# Side-chain replacements in an antibody Fv designed against a CATRA-associated protein

The target is a CATRA-Associated Small Protein domain-containing protein from Pseudofrankia, possibly a single domain of it.

Target sequence: MPIDGELRREALEVLAEIASWEAGATRWDEVAALLDAMAEAEAADDPEALDAATAELEALSPWRAKEAGTTPKTPPPDPVRERLNETKHQITGRDDEATGSKDPL

Starting antibody Fv: VH: EVQLQQSGPELVKPGASVKMSCKASGYTFTDYESHWVKQKPGQGLEWIGYINSEKDKIKYNEKFKGKATLTSDKSSSTAYMELSSLTSEDSAVYYCARGFPMDYWGQGTLVTVSA VL: DIVMTQSPATLSVTPGDRVSLSCRASQSLYSFLHWYRQKSHESPRLLIKYVKLLASGIPSRFSGSGSGSDFTLSINSVEPEDVGVYYCQNSKDNTSTFGSGTKLEIK

Predicted complex (target, then binder):
Amino acid sequence: MPIDGELRREALEVLAEIASWEAGATRWDEVAALLDAMAEAEAADDPEALDAATAELEALSPWRAKEAGTTPKTPPPDPVRERLNETKHQITGRDDEATGSKDPL
Amino acid sequence: EVQLQQSGPELVKPGASVKMSCKASGYTFTDYESHWVKQKPGQGLEWIGYINSEKDKIKYNEKFKGKATLTSDKSSSTAYMELSSLTSEDSAVYYCARGFPMDYWGQGTLVTVSA
Amino acid sequence: DIVMTQSPATLSVTPGDRVSLSCRASQSLYSFLHWYRQKSHESPRLLIKYVKLLASGIPSRFSGSGSGSDFTLSINSVEPEDVGVYYCQNSKDNTSTFGSGTKLEIK
Repeated sequence: MPIDGELRREALEVLAEIASWEAGATRWDEVAALLDAMAEAEAADDPEALDAATAELEALSPWRAKEAGTTPKTPPPDPVRERLNETKHQITGRDDEATGSKDPL
Repeated sequence: EVQLQQSGPELVKPGASVKMSCKASGYTFTDYESHWVKQKPGQGLEWIGYINSEKDKIKYNEKFKGKATLTSDKSSSTAYMELSSLTSEDSAVYYCARGFPMDYWGQGTLVTVSA
Repeated sequence: DIVMTQSPATLSVTPGDRVSLSCRASQSLYSFLHWYRQKSHESPRLLIKYVKLLASGIPSRFSGSGSGSDFTLSINSVEPEDVGVYYCQNSKDNTSTFGSGTKLEIK
């Protein structure tokens, strides 16, 4: 029932890949919607929704879902980069982040 | 350019099986799920399931487990659906569609189950 | 088991009217909500993806809104070619459920 470590790793892998994508503005809107869905799934501890968001983001890969050549392609725009960072933080913060110093003893 | 071409109409007897096809062109077949959707005359859309041949992943609507069997042939870029133990409730148009969301649809295959 | 409820079942309008079609889900869908139109004797066509994003080639008179479990498709000025049945679809859990449909007619 809860999200497990494998699902989190798969989500983090697609998030890392998206940072290197180039795509048109319409594609980035789709990515943003799915990043919002991924963040909501993580917050709700919803494994099926997290898996769905990960799979649908993978399907938007520039190598799978090619865009018409009329739209200029860019790296992730600021709103998408912010979502990538926020969602990554949520996933890693849930697993292993303590809000304190990591001083060695 | 993206096209999903479905096999022709089928007239079959109760208790028999039917296998229909959906041939993909204009895209890399293994990059997308192929979905199947049922529509009885004058009624709404009912999702049957999908197959993703690259990941060897198949998902069924629980209602259609034991009724529908999804397969594919990567070399011909073709998805198949077999319906078994046919009854009049299986008389419908059956669509194939690409991906979530379903951005491209086949033209439909009419199945008529008649004694 | 996600239940999708569409209302109204039928909507009769005059060209130029602004209309809204409702879709409600039995649980939160986040952004996993899409809209299709099926014209008579045709396959369904994707209109709106992820609640509010227009699909390719869809006119700007169509828009989507909503969140959680309540969603709306709007047409700000209905045209005669908009006649058909409109379906919402959830894809949240790698499975899918369609709503029952709203039939849009011209008076």

The site is an alanine-rich helical surface bordered by acidic residues, with Arg64 and Ala65 in a loop. The antibody's light chain (LC) initially covers the alanine patch, while its heavy chain (HC) reaches Asp51, Glu58 and Arg64. Numbering is sequential along each chain, and antibody residues carry an HC or LC label.

Every structure and effect described here comes from computational prediction, with nothing measured in a laboratory. Each round is compared with the parent sequence, the best design up to that point.

## Round 1

Phenylalanine in place of HC Glu54, threonine in place of HC Pro101 and serine in place of LC Asp93 are together predicted to stabilize the complex. Neither HC position touches the target steadily, before or after. LC Asp93 lies near target Glu48, and serine keeps that contact without the negative charge, plausibly easing repulsion. All three replacements are carried forward.

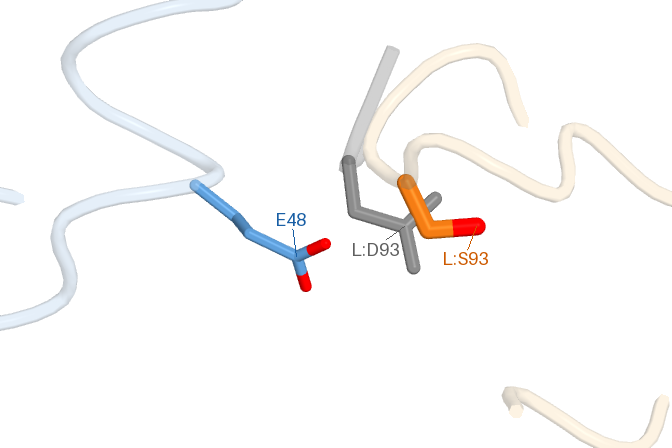
Serine in place of LC Asp93 beside target Glu48, with the old side chain gray, the new one orange and the target blue. Only one of the repeated predictions is pictured each time, with dashes for its possible hydrogen bonds; some don't hold up in repeat predictions, and the text doesn't count them.

## Round 2

With methionine in place of HC Glu33 and aspartate in place of HC Asn52, the design scores above the parent sequence. HC position 33 merely shifts from grazing target Ala59 to grazing Arg64. HC Asp52 forms a salt bridge with target Arg64, where asparagine has no steady partner. This charge pair is the likelier contributor, though it is not tested alone. Both replacements are kept.

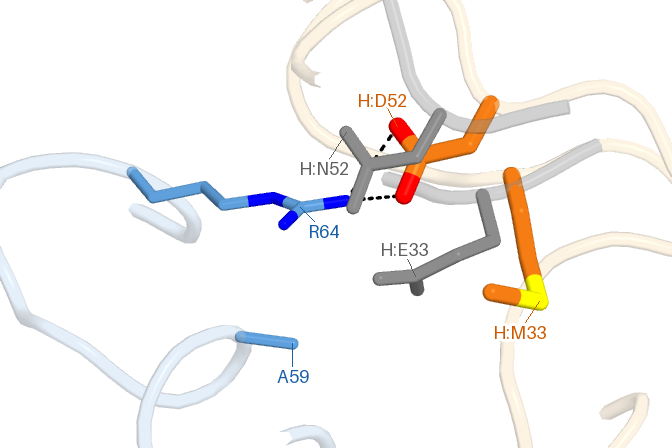
Methionine in place of HC Glu33 and aspartate in place of HC Asn52, with target Ala59 and Arg64.

## Round 3

Methionine in place of LC Phe32 and arginine in place of LC Leu53 are predicted to be very harmful. The phenylalanine ring spans target Leu34, Ala37, Ala49, Ala52, Ala53 and Glu56. Methionine misses Leu34 and Ala49, suggesting that a flexible chain covers this patch less well. Arginine gains a hydrogen bond to the backbone of target Asp29 but gives up leucine's contact with Glu30. The parent sequence stands.

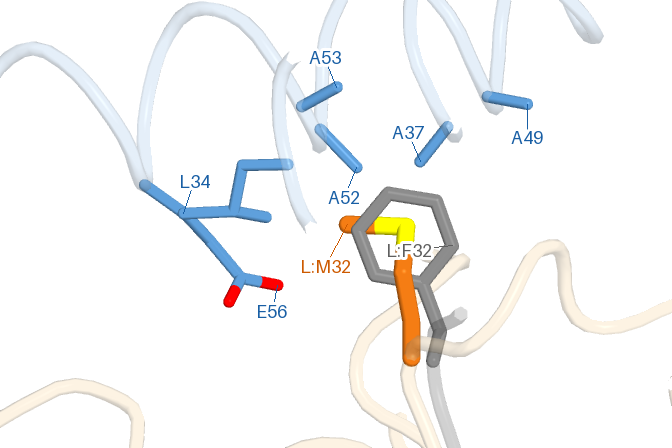
Methionine in place of LC Phe32, among target residues including Leu34, Ala37 and Ala49.

## Round 4

A variant with threonine in place of HC Met33, arginine in place of HC Phe100 and phenylalanine in place of LC Tyr30 scores far below the parent sequence and is dropped. Arginine pairs with target Glu56 but loses the ring's contacts with Ala55 and Ala59. Removing the LC Tyr30 hydroxyl removes a hydrogen bond to target Asp46, and threonine makes no steady contact. Lost nonpolar coverage and lost hydrogen bonding may both contribute.

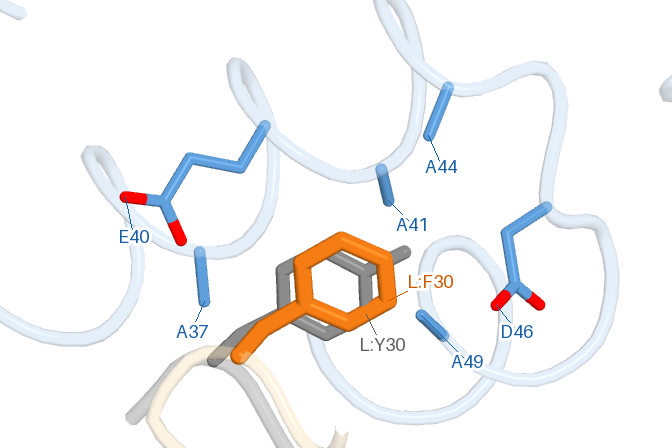
Phenylalanine in place of LC Tyr30, near target Glu40, Ala41, Asp46 and Ala49.

## Round 5

Glutamine in place of HC Tyr32, tryptophan in place of HC Phe100 and aspartate in place of LC Tyr50 are predicted to destabilize the complex. LC Tyr50 rests against target Glu30, Ala33 and Leu34 and hydrogen-bonds to Glu56, whereas aspartate offers only a like charge near Glu56. Glutamine and tryptophan add hydrogen bonds to the target's Arg64 backbone and Glu56, respectively, but leave Ala65 and Ala59. New salt bridges elsewhere apparently cannot compensate, and nothing is kept.

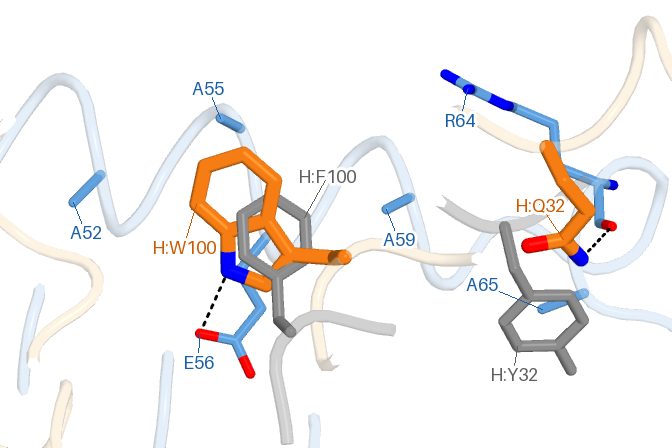
Tryptophan in place of HC Phe100 and glutamine in place of HC Tyr32, with target Glu56, Ala59, Arg64 and Ala65.

## Round 6

With leucine in place of HC Phe54 and valine in place of LC Leu53, the design is predicted to bind much worse. In the parent sequence, HC Phe54 now lies against target Arg64, which leucine only brushes. The shorter valine reaches target Asp29 but not Glu30. The salt bridges from HC Asp52 and HC Lys55 also disappear, so these modest trims may unsettle their neighbors. Both are discarded.

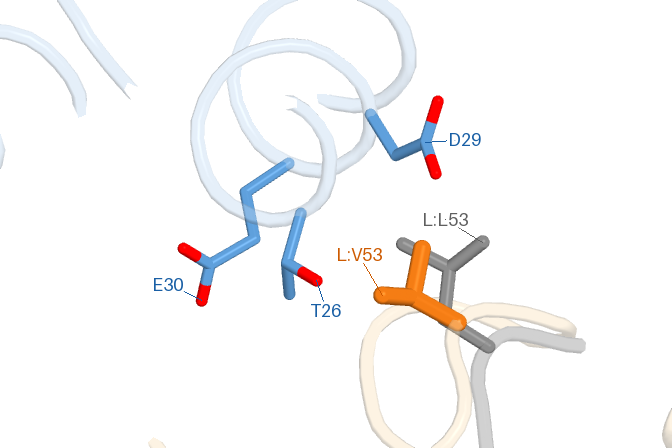
Valine in place of LC Leu53, with target Thr26, Asp29 and Glu30.

## Round 7

Asparagine in place of HC Tyr32, alanine in place of HC Ser53 and arginine in place of LC Lys92 are predicted to be harmless, with no clear gain. Arginine preserves the salt bridge to target Asp46, suggesting that either positive residue serves. Asparagine trades contact with target Ala65 for a glancing one with Arg64, and HC position 53 stays off the interface. The parent sequence is retained.

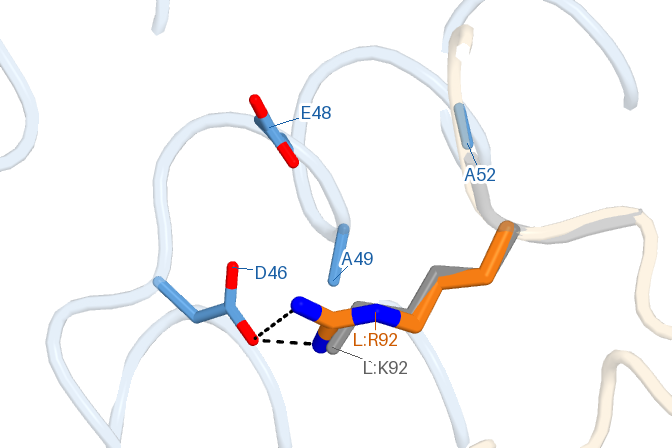
Arginine in place of LC Lys92, with target Asp46, Glu48, Ala49 and Ala52.

## Round 8

The combination of tryptophan in place of HC Phe54, tyrosine in place of HC Lys55 and valine in place of LC Phe32 scores below the parent sequence and is set aside. Tryptophan maintains contact with target Arg64, but tyrosine cannot reproduce lysine's salt bridge to Glu58. Valine appears too short for the target's alanine patch, only skimming Ala37 and Glu56.

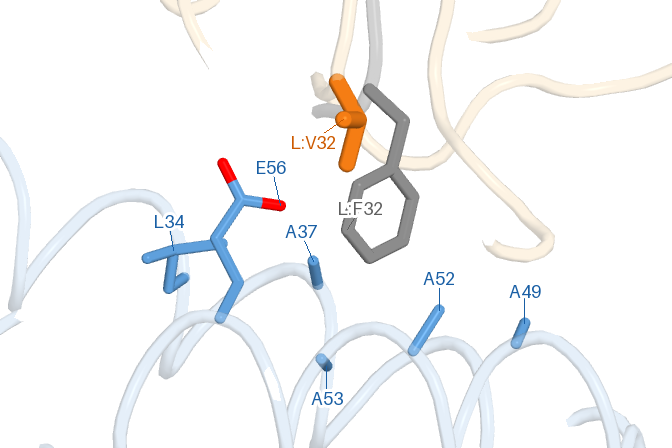
Valine in place of LC Phe32, facing target Ala37, Ala52, Ala53 and Glu56.

## Round 9

Isoleucine in place of LC Phe32 and lysine in place of LC Ser93 are predicted to be harmful. Lysine gains a salt bridge with target Glu48, but isoleucine retains only Ala37 among the ring's partners. The lost coverage probably outweighs the added charge pair, and neither replacement is adopted.

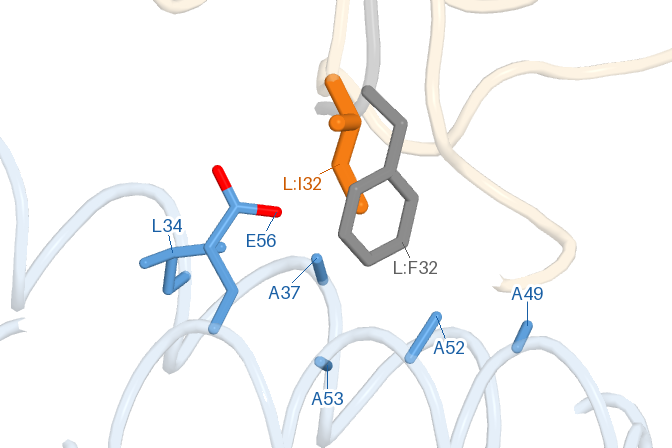
Isoleucine in place of LC Phe32, with target Leu34, Ala37, Ala49 and Glu56.

## Round 10

Glycine in place of both HC Asp31 and HC Asp52, with isoleucine in place of LC Phe32, is predicted to destabilize the complex greatly. Isoleucine again meets only target Ala37, while the glycines give up a backbone hydrogen bond and the salt bridge to Arg64. Disturbing both regions at once may explain the larger drop than in round 9. The parent sequence is unchanged.

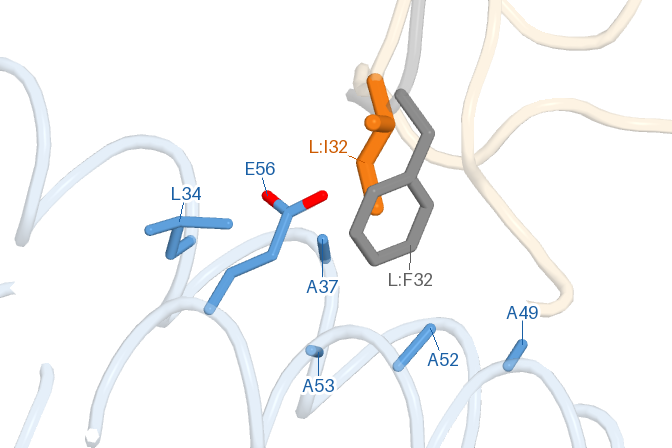
Isoleucine in place of LC Phe32, opposite target Ala37, Ala52 and Ala53.

## Round 11

With valine in place of LC Ser31, glutamate in place of LC Ser91 and proline in place of LC Thr95, the design is predicted to bind better. Valine stays against target Ala33 but loses serine's hydrogen bond to its backbone. Glutamate exchanges a hydrogen bond to target Glu56 for a nearby like charge, and LC position 95 has no steady contact either way. The contacts do not explain the gain, although it shows that these serine hydrogen bonds are dispensable here. All three replacements enter the parent sequence.

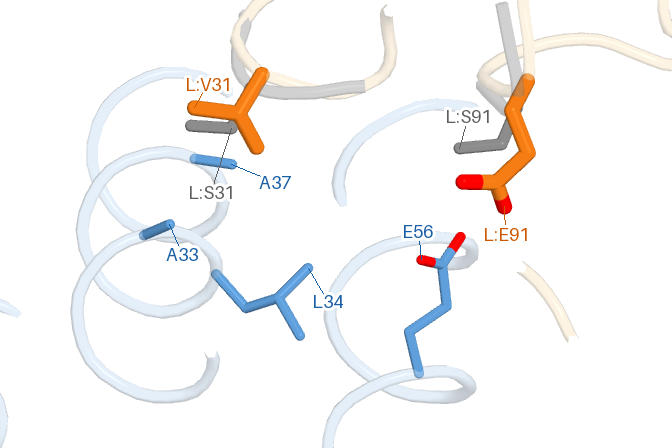
Valine in place of LC Ser31 and glutamate in place of LC Ser91, with target Ala33, Leu34, Ala37 and Glu56.

## Round 12

A design carrying leucine in place of HC Tyr32, serine in place of LC Phe32 and threonine in place of LC Lys92 scores far below the parent sequence and is not kept. Serine hydrogen-bonds to target Glu56 but abandons the nonpolar patch, probably a poor exchange. Threonine loses the salt bridge to target Asp46, and leucine loses contact with Ala65.

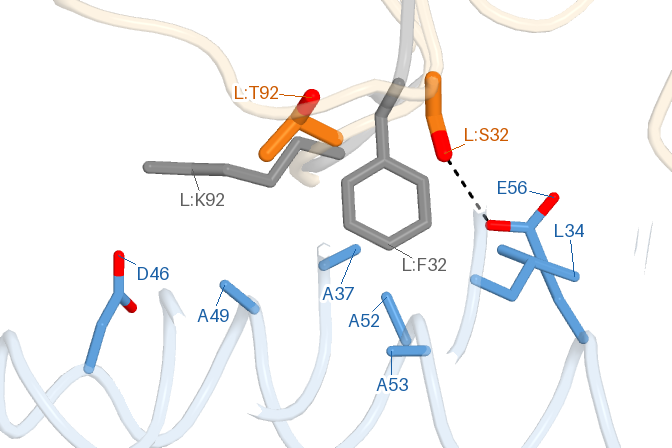
Serine in place of LC Phe32 and threonine in place of LC Lys92, near target Asp46, Ala49 and Glu56.

## Round 13

Glutamine in place of HC Phe54, leucine in place of LC Phe32 and valine in place of LC Lys92 are predicted to be strongly harmful. Glutamine still lies against target Arg64, and valine keeps Ala49 but cannot pair with Asp46. Leucine touches the alanine patch only lightly, suggesting that hydrophobicity without the ring's shape is insufficient. The variant is dropped.

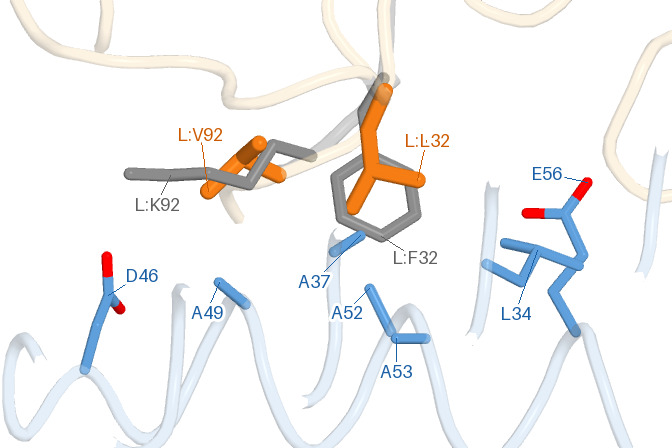
Leucine in place of LC Phe32 and valine in place of LC Lys92, near target Ala37, Asp46 and Ala49.

## Round 14

With lysine in place of both HC Phe100 and LC Phe32, and methionine in place of LC Val31, the design is predicted to bind far worse and is discarded. Its placement on the target is too uncertain for contacts to be assigned. Both rings cover target alanines in the parent sequence, and charged side chains presumably suit those surfaces poorly.

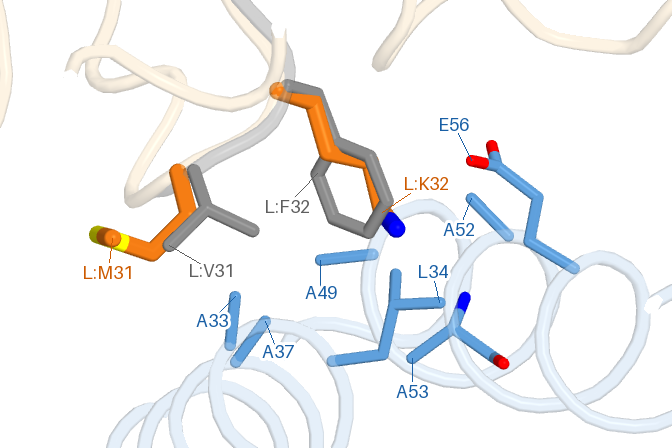
Lysine in place of LC Phe32 and methionine in place of LC Val31, overlaid on the parent sequence's pose near target Ala33, Ala37 and Glu56.

## Round 15

Serine in place of HC Asp31, glycine in place of HC Asp52 and tyrosine in place of LC Phe32 are predicted to destabilize the complex severely. Serine still engages target Arg64, but glycine removes the salt bridge. Tyrosine hydrogen-bonds to the backbone of target Ala53 while losing Leu34, Ala49 and Ala52, perhaps because its hydroxyl displaces the ring. None is carried forward.

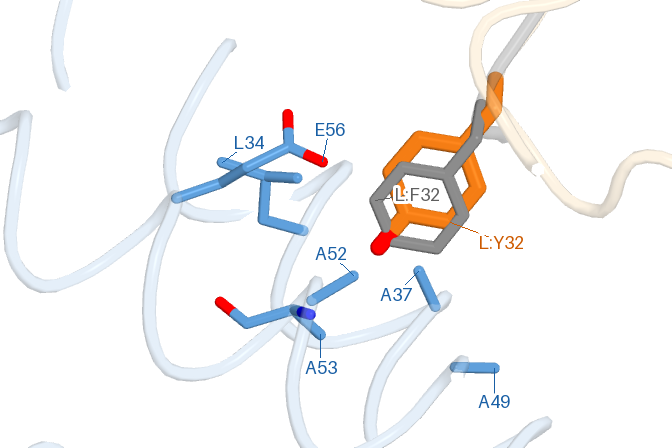
Tyrosine in place of LC Phe32, with target Leu34, Ala37, Ala53 and Glu56.

## The resulting design

The best design comes from round 11, includes the replacements from rounds 1 and 2, and scores far above the start, with a confidently predicted interface.

Final antibody Fv: VH: EVQLQQSGPELVKPGASVKMSCKASGYTFTDYMSHWVKQKPGQGLEWIGYIDSFKDKIKYNEKFKGKATLTSDKSSSTAYMELSSLTSEDSAVYYCARGFTMDYWGQGTLVTVSA VL: DIVMTQSPATLSVTPGDRVSLSCRASQSLYVFLHWYRQKSHESPRLLIKYVKLLASGIPSRFSGSGSGSDFTLSINSVEPEDVGVYYCQNEKSNPSTFGSGTKLEIK

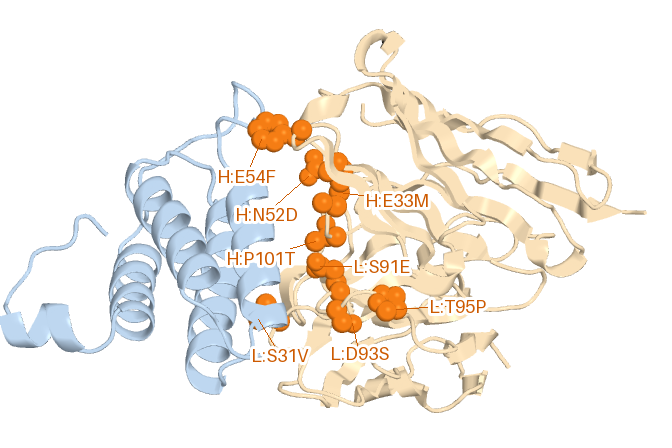
The whole final complex, with the target pale blue, the antibody pale orange and side chains that differ from the start as orange spheres.

The predictions favor aromatic rings over the target's alanine-rich helices. Phenylalanine at LC 32 is the most consistent case: every variant lacking it scores lower, although each also carries other replacements. HC Phe100 extends the nonpolar coverage, while LC Tyr30 and LC Tyr50 combine surface contact with hydrogen bonds to target Asp46 and Glu56.

Around this core, the favored designs pair charges: HC Asp52 with target Arg64, HC Lys55 with Glu58, LC Lys49 (never varied) with Glu30, and lysine or arginine at LC 92 with Asp46. They also keep HC Asp31 and HC Phe54 against target Arg64, LC Leu53 against Asp29 and Glu30, and a neutral serine at LC 93 near Glu48. The predictions disfavor combinations that shrink the central rings, make them polar or charged, or remove the surrounding salt bridges, even when a new hydrogen bond or charge pair appears in return.